Designing a minibinder against a bacterial MPN domain-containing protein

How does a small protein hold on to a surface that mixes oily side chains with charged ones? Covering hydrophobic groups is generally favorable, but a charge stripped of its water needs a partner in return. That is the problem posed by this site on our target, a bacterial MPN domain-containing protein. Every structure and binding effect described here is computed, and none is measured.

The target sequence: MARAKVKERKGRTKPDRIKNWPLRERPRERLITEGPERLTDAELLAIILRVGRGTFKKGVRGETALTLSRSLLADFRGLHGLDRADLSELLKVDGLNVAKVAQIKAAFELGKRLRTNALRPRSFDSASEVAAYFQPRLAGARLETVVALLLDGQNHLLAEKTVTEGTPTQATVYIRRVLEEALRASAAAIVLVHNHPSGHPEPSPGDDETTQDLDRGARLIGLVLIDHVIVGEEGYYSYADSGRLQELREA

The starting binder, 63 residues long: MAKPNRRQRREIRRLIKFLERRLAFLEARYGALGDEKTFRKYFLGGQAQNVRDQIRDLKRLLE

In silico complex, binder last:
């Protein structure tokens, strides 16, 4: 292969032919030979984008796909930020057209469905297990979402019910709805889960009131509120782990 | 609420004693799990609280 000299990058000089690059600079070939787990986020994204092989007469590499992927990750602060970007934000990016935006969104949606379609834990034994399951599902949500996990007396999951989706700043938890669903499922126990769109998992006074009211209501009908778990972007809060649930019971 | 008669009061006292034994069992199992942060422990804690409330309510009927 004759080595082509790229004199200067005019912002986005198009490399000629990516297939003339060493294997380590061809993400598709690296994926095949080394496995997908060895690739960077940018390399994986470059494979998905399949930016056209911008060719001109001189040897230019396919920098458009990998370079574009790197700039997208930088501009949107990683995969999470890219996933949260709406269609209009992505369509404003130089180098993205409808087809490429569709490819990005489709890939992320398939990833979310894989996690949703993963074998649901037959049981939850700790707040950390609940947080690990719900953080990826709720961390990007713009609305406060409240989920009730309805368990039998051996912590087997009988049902998972979304009980509220609120405005971006607040959600209303319907204690009656939670208890109705628990009775319909013949549950012995309830775990409440929700996110804060802010990403901060610390409970609010409203969260305390909801927790106390749900605990009292569950107790009246012979059920147990095991925990209330608030998931944030990088952490979680457990009313049971912290001792706060017991404090509320004693008040 | 109607006041319990002498027979009913005797049965309430028997139920309280049964519940006190159940509470002791639940509290012992809860305590045996120490500082575990598991839903198994927390379910026992919640069951114990429910029994405490039942005992309290039954005792109020005897006042």
């Amino acid at each position: 292969m004759a080595r082509a000299k790229v004199k200067e990058r005019k912002g986005r000089t198009k490399p000629d032919r990516i297939k003339n690059w060493p294997l380590r600079e061809r993400p598709r070939e690296r994926l095949i030979t080394e496995g997908p787990e060895r690739l960077t986020d940018a390399e994986l994204l470059a494979i998905i984008l399949r930016v056209g092989r911008g060719t001109f007469k001189k040897g230019v590499r396919g920098e458009t796909a990998l370079t574009l992927s790197r700039s997208l990750l930088a501009d949107f602060r990683g995969l999470h930020g890219l996933d949260r970007a709406d269609l209009s934000e992505l369509l404003k990016v130089d180098g993205l057209n409808v087809a490429k935006v569709a490819q990005i969104k489709a890939a992320f949606e398939l990833g979310k469905r894989l996690r949703t379609n993963a074998l649901r834990p037959r049981s939850f034994d700790s707040a950390s297990e609940v947080a690990a399951y719900f953080q990826p599902r709720l961390a990007g949500a713009r609305l406060e979402t409240v989920v009730a996990l309805l368990l039998d007396g051996q912590n087997h999951l009988l049902a998972e019910k979304t009980v509220t989706e609120g405005t971006p700043t607040q959600a209303t938890v319907y204690i009656r709805r939670v208890l109705e669903e628990a009775l319909r499922a013949s549950a012995a126990a309830i775990v409440l889960v929700h996110n804060h769109p802010s990403g901060h998992p610390e409970p609010s006074p409203g969260d305390d009131e909801t927790t106390q009211d749900l605990d009292r209501g569950a107790r009246l009908i012979g059920l147990v509120l095991i925990d209330h778990v608030i998931v944030g972007e990088e952490g979680y809060y457990s009313y049971a782990d912290s001792g706060r649930l017991q404090e509320l019971r004693e008040a | 609420m109607a006041k319990p008669n002498r027979r009913q009061r005797r049965e309430i006292r028997r139920l309280i004693k049964f519940l006190e034994r159940r509470l002791a069992f639940l509290e012992a199992r809860y305590g045996a799990l120490g500082d575990e942060k598991t839903f198994r422990k927390y379910f026992l804690g919640g069951q114990a609280q429910n029994v405490r409330d039942q005992i309290r309510d039954l005792k109020r009927l005897l006042e």

The binder works mainly through its second helix. Its Phe39 and Phe43 lie on a largely hydrophobic patch around target Ile226, and its Tyr42 hydrogen bonds to target Asp241. Binder Asn50 reaches the target's backbone, while binder Arg40 and Asp53 form salt bridges with target Asp125 and Arg219, respectively. Each round makes changes to the incumbent, the best binder so far, and is judged against it.

What happens when F39L trades an aromatic ring for leucine? Predicted affinity holds about level, and the incumbent stays. Binder Phe39 touches target Phe124, Asp125, Ser126, Ala127, Val130, Val191, Ile226 and Asp227. Leucine lets go of Ala127, Val130, Val191 and Asp227 but keeps the rest, including a backbone-to-backbone hydrogen bond with Asp125. That smaller footprint appears to suffice.

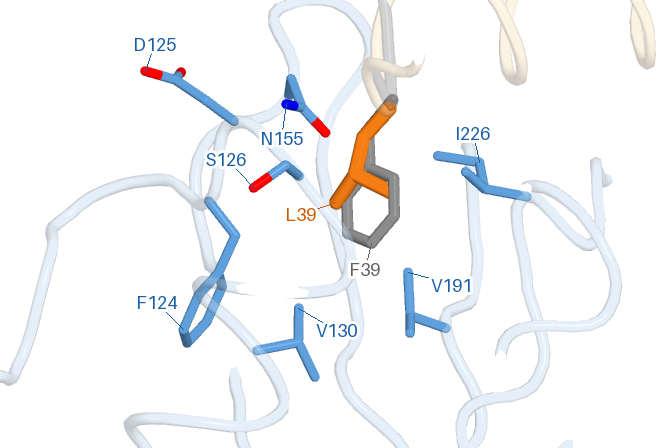
F39L is shown near target Phe124, Asp125 and Ile226, with the old side chain gray, the new one orange and target residues blue. These views use one predicted model apiece and draw its polar contacts as dashes; the description keeps to bonds found in a majority of the models.

What about two new aromatics, T38Y in the binder's loop and Q49W in its second helix? The pair ranks about the same and is not kept. Position 38 only grazes target Asp125 with either side chain. Trp49 rests against target Arg219, Arg249 and Glu250, where glutamine made only glancing contact, yet the added packing brings the pair no clear benefit.

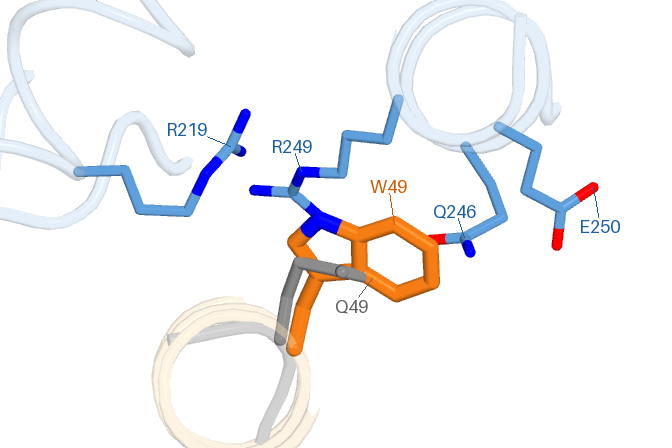
Q49W is shown with target Arg219, Gln246, Arg249 and Glu250.

How does the second helix take F39I together with G46D? Predicted affinity falls steeply, and the variant cannot be placed reliably on the target. Isoleucine branches close to the backbone and may fit poorly where leucine fits. Aspartate adds bulk and charge where binder Gly46 skims target Val224 and Arg249. Either change could be responsible, and both are dropped.

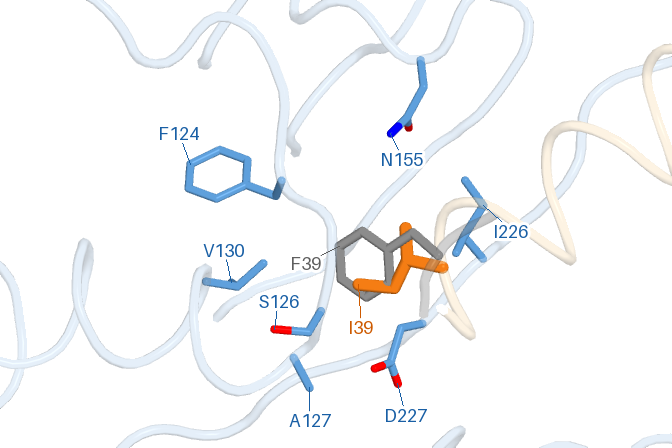
F39I is shown with target Phe124, Val130, Ile226 and Asp227.

And if F39Q alone makes that position polar? The design ranks far lower, with no dependable bound structure to inspect. Since leucine is tolerated, losing the ring is unlikely to be the whole explanation. More plausibly, an amide is costly to bury against target Phe124 and Ile226. Phenylalanine stays.

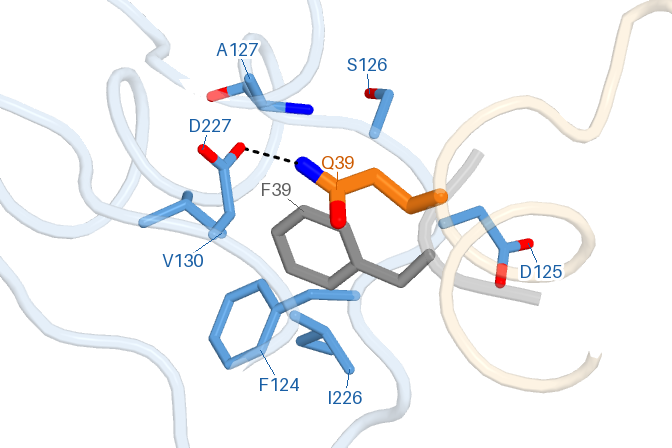
F39Q is shown with target Phe124, Asp125, Val130 and Ile226.

What does F43A do, one helical turn along? It leaves predicted affinity about where it was, and is not adopted. Binder Phe43 covers target Gly153, Ala188, Ala189, Val224 and Ile226. Alanine reaches only Ile226, and binder Tyr42 loses its own contact with that residue. A side chain can touch a broad surface and still, it seems, contribute little.

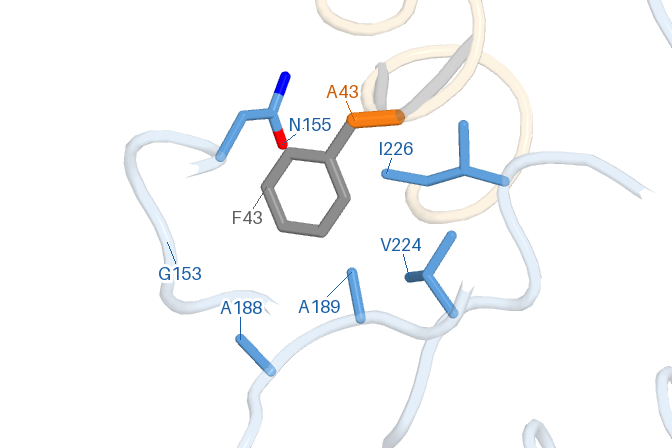
F43A is shown with target Gly153, Ala188, Ala189, Val224 and Ile226.

Suppose K37R and F39Y come together? The ranking hardly moves, so the incumbent remains. In the binder's loop, arginine leans on target Asp241 as lysine did. Tyr39 keeps all of phenylalanine's contacts and adds a hydrogen bond to target Asp227. That bond may merely repay the cost of taking the hydroxyl out of water.

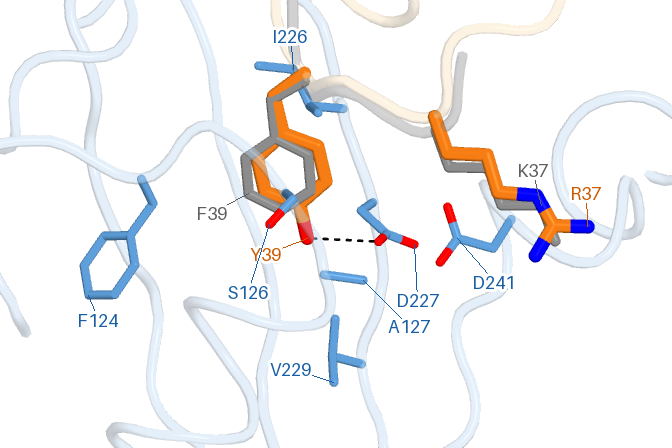
F39Y and K37R are shown with target Phe124, Ile226, Asp227 and Asp241.

What follows from N50D, which keeps the shape and adds a charge? It is predicted to destabilize the complex severely, and no convincing bound arrangement emerges. Binder Asn50 lies against target Arg219 and hydrogen bonds to the backbone of Leu223. Asparagine can donate a hydrogen bond and charged aspartate cannot, so the likely loss is a donor to a backbone carbonyl. Asn50 is retained.

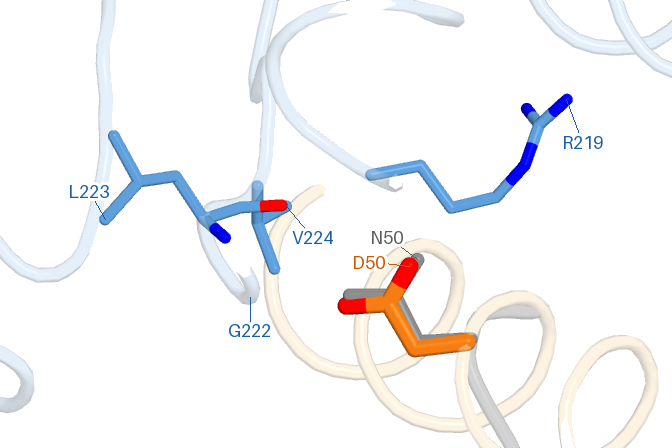
N50D is overlaid on the incumbent's pose beside target Arg219, Gly222, Leu223 and Val224.

What if D53V replaces an acid farther along the helix with a small hydrophobe? Predicted affinity rises, and this design becomes the incumbent. The salt bridge to target Arg219 gives way to valine packing against the same residue, and binder Gln49 now settles onto target Arg249. Exposed salt bridges often earn little because water competes for both partners, and arginine offers a hydrocarbon stem that valine may use to better effect.

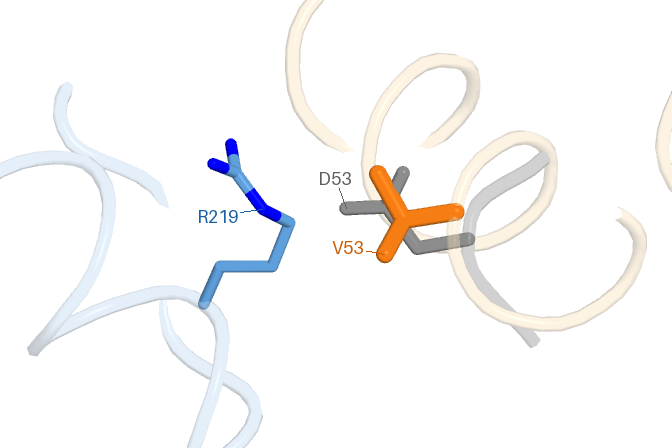
D53V is shown with target Arg219.

How does Q47D fare on the same helix? It ranks far below the new incumbent and is discarded, with no trustworthy placement on the target. Binder Gln47 only brushes target Val224, so lost contacts do not explain a drop this large. A charge near that hydrophobic residue, or aspartate's weak preference for helices, might.

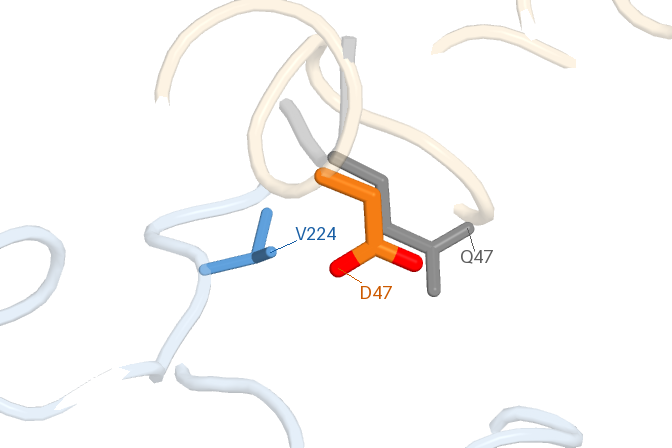
Q47D is overlaid on the incumbent's pose beside target Val224.

What comes of replacing both interface phenylalanines, with F39M and F43W? Predicted affinity falls, and neither change is kept. Met39 preserves the backbone bond to target Asp125 but loses Phe124, Val130 and Val191, while Trp43 loses target Gly153. Binder Tyr42 gains a bond to the backbone of target Asp241. Leaving Phe124 may matter, since the tolerated leucine and tyrosine both reach it, but tryptophan's bulk could also be at fault.

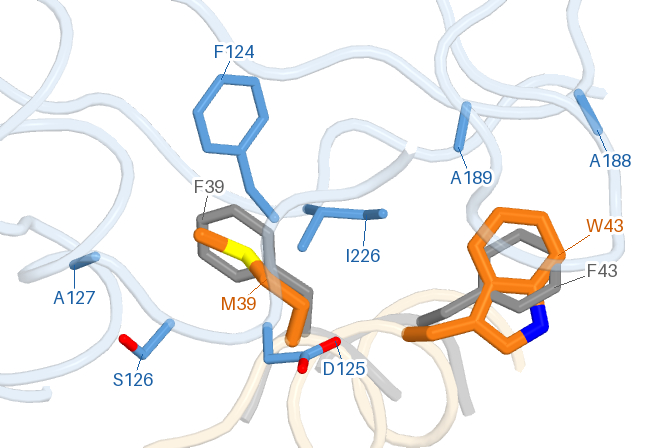
F39M and F43W are shown with target Phe124, Asp125, Ala188, Ala189 and Ile226.

What do two glutamates, G46E and Q49E, bring? Together they are predicted to destabilize the complex, so the incumbent stands. Glu46 forms salt bridges with target Arg219 and Arg249 and touches Val224, and binder Arg40 gains a backbone hydrogen bond to target Asp125. But Glu49 leaves Arg249, and binder Asn50 and Val53 both lose their packing on Arg219. The new charge pairs seem to displace something more valuable.

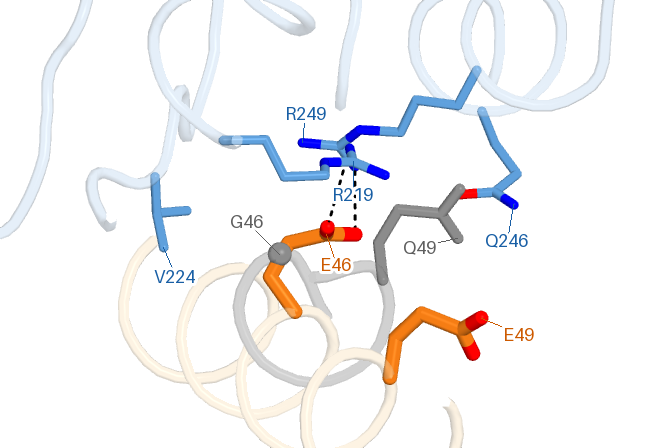
G46E and Q49E are shown with target Arg219, Val224, Gln246 and Arg249.

Where does Y42P, a proline early in the second helix, leave the design? It ranks lower and is set aside. Proline still meets target Ile226 and Ala240, and its backbone hydrogen bonds to Arg249, but tyrosine's bond to Asp241 is gone. That loss may be the cost, or proline, lacking a backbone NH, may strain the helix.

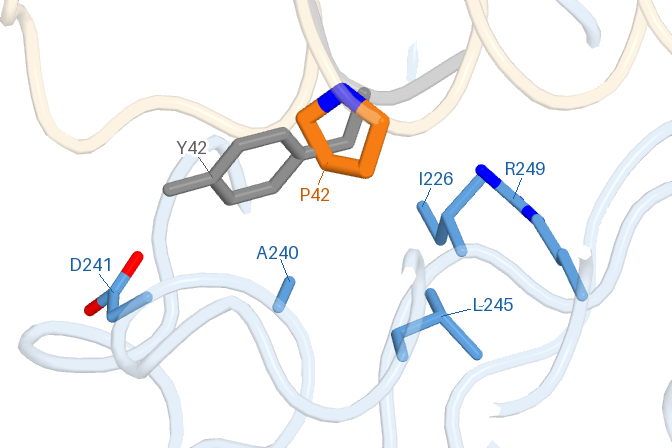
Y42P is shown with target Ile226, Ala240, Asp241 and Arg249.

What about two smaller side chains, R40V and F43L? Predicted affinity falls, and both are dropped. In this incumbent, Arg40 only grazes target Asn155, and valine sits more fully against it. Leu43 also picks up Asn155 but gives up target Ala188 and Ala189. Binder Lys37 gains a bond to the backbone of target Asp241, while binder Gln49 and Val53 come off their target arginines. Since even alanine is tolerated at 43, those distant losses or valine itself seem likelier causes than the missing ring.

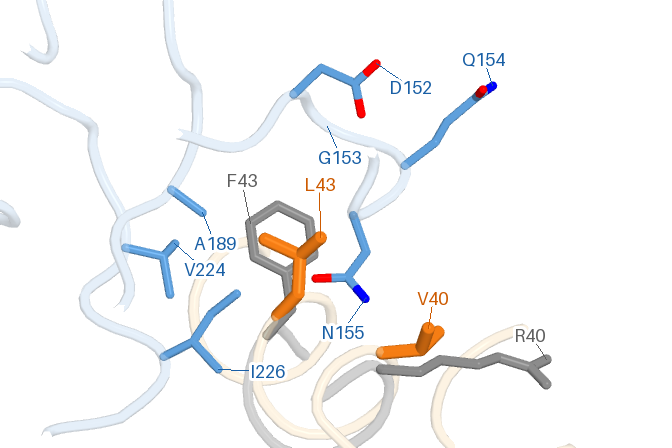
F43L and R40V are shown with target Gly153, Asn155, Ala189, Val224 and Ile226.

How do Y30H in the first helix and Q49Y in the second perform together? They are predicted to stabilize the complex, and both pass into a new incumbent. Where glutamine lay against target Arg249, Tyr49 spans Arg219 and Arg249 and hydrogen bonds to the latter's backbone. Aromatic rings suit arginine's flat charged group. Position 30 has no lasting target contact before or after, so Tyr49 is the likelier contributor, although the changes are not tested separately.

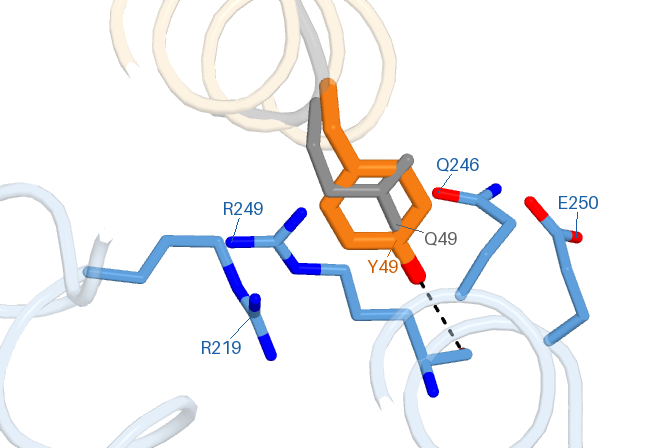
Q49Y is shown with target Arg219, Gln246, Arg249 and Glu250.

What happens when Y42H accompanies F43A? The design ranks about level with the incumbent, which stays. Ala43 again touches only target Ile226. His42 loses Ile226 but keeps target Ala240 and the hydrogen bond to Asp241. Set beside proline, this suggests that the bond, or a regular helical backbone, matters more at 42 than touching Ile226.

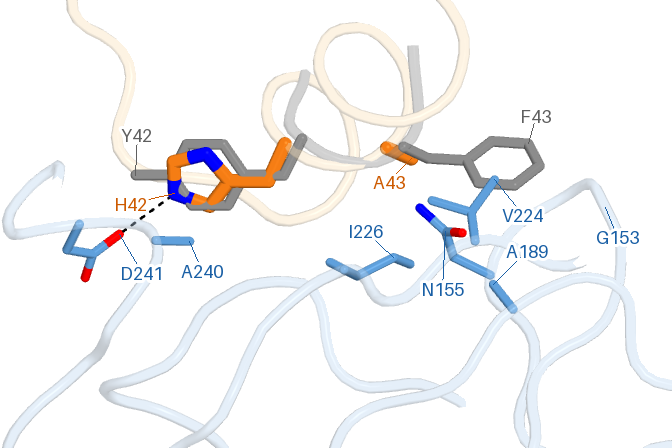
F43A and Y42H are shown with target Val224, Ile226, Ala240 and Asp241.

What does R40K, one positive residue for another, do? Predicted affinity is essentially unchanged, and arginine stays. Both side chains merely skim target Asn155, so there appears to be little at the interface to gain or lose.

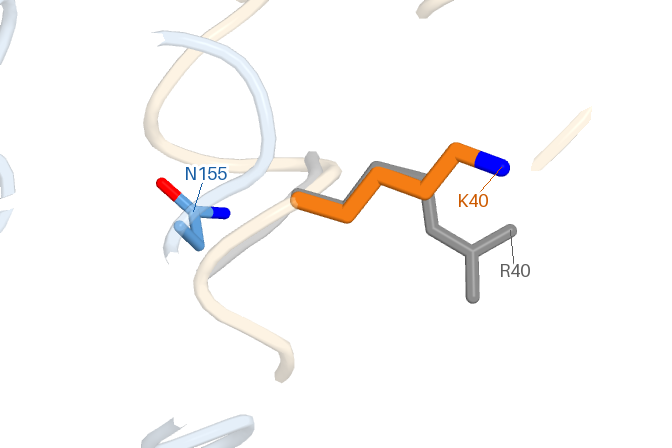
R40K is shown with target Asn155.

How do F39L and Y42H combine? They rank about the same as the incumbent and are not adopted. Leu39 keeps its reduced footprint and the backbone bond to target Asp125, and His42 keeps the bond to target Asp241. Binder Phe43 slips off target Ala188. With both hydrogen bonds intact, the interface apparently tolerates thinner packing.

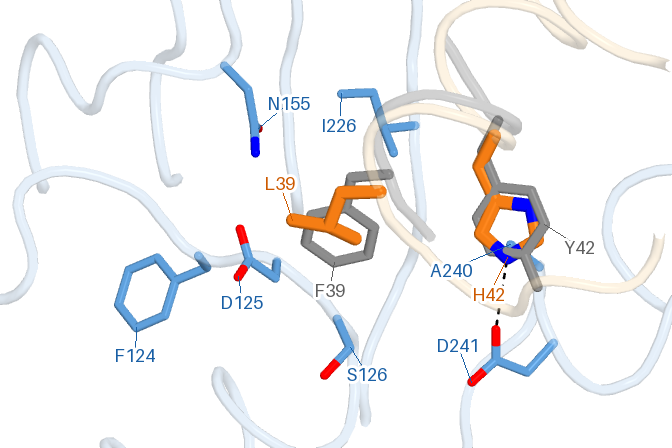
F39L and Y42H are shown with target Phe124, Asp125, Ile226, Ala240 and Asp241.

And what if F39L comes with E20K, a charge reversal in the first helix? Predicted affinity shows no real change, and the incumbent holds. Position 20 makes no sustained contact with either charge. Leu39 again sits against target Phe124, Asp125, Ser126 and Ile226, and binder Tyr42 loses Ile226 at no evident cost.

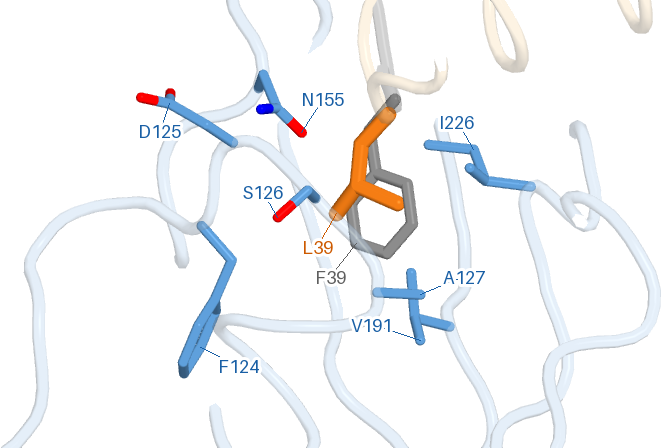
F39L is shown with target Phe124, Asp125, Ser126 and Ile226.

The best design overall therefore carries Y30H, Q49Y and D53V. It ranks higher than the start, and its interface is predicted with confidence.

Its sequence: MAKPNRRQRREIRRLIKFLERRLAFLEARHGALGDEKTFRKYFLGGQAYNVRVQIRDLKRLLE

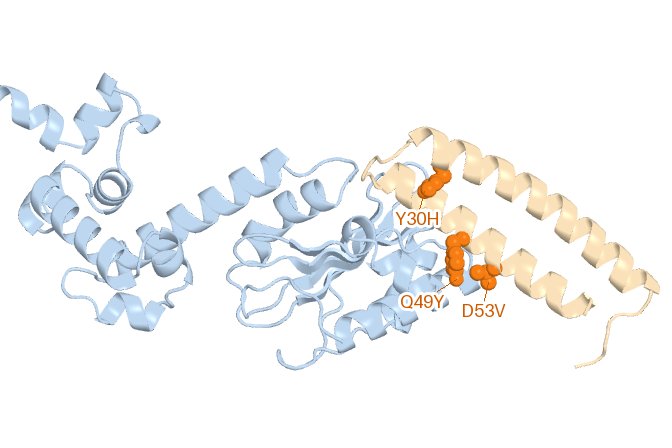
The whole final complex is shown with the target pale blue, the binder pale orange and the side chains that differ from the start as orange spheres.

So what does this target want from a binder? The predictions favor a hydrophobic anchor at binder position 39 that reaches target Phe124 and Ile226 while its backbone bonds to Asp125. Phenylalanine, leucine and tyrosine all serve. They favor tyrosine or histidine at 42 to hydrogen bond with target Asp241, and asparagine at 50 for the backbone of target Leu223. The ring at 43 appears dispensable. Against target Arg219 and Arg249 they favor neutral packing, with valine at 53 and probably tyrosine at 49.

The predictions disfavor glutamine at 39, proline at 42 and aspartate at 47 or 50. Acids at 46, isoleucine or methionine at 39, tryptophan or leucine at 43 and valine at 40 are also suspect, though each appears only alongside another change. Above all, the target's arginines are no reason to add negative charge: every design that adds an acid between binder positions 46 and 50 is predicted to bind more weakly.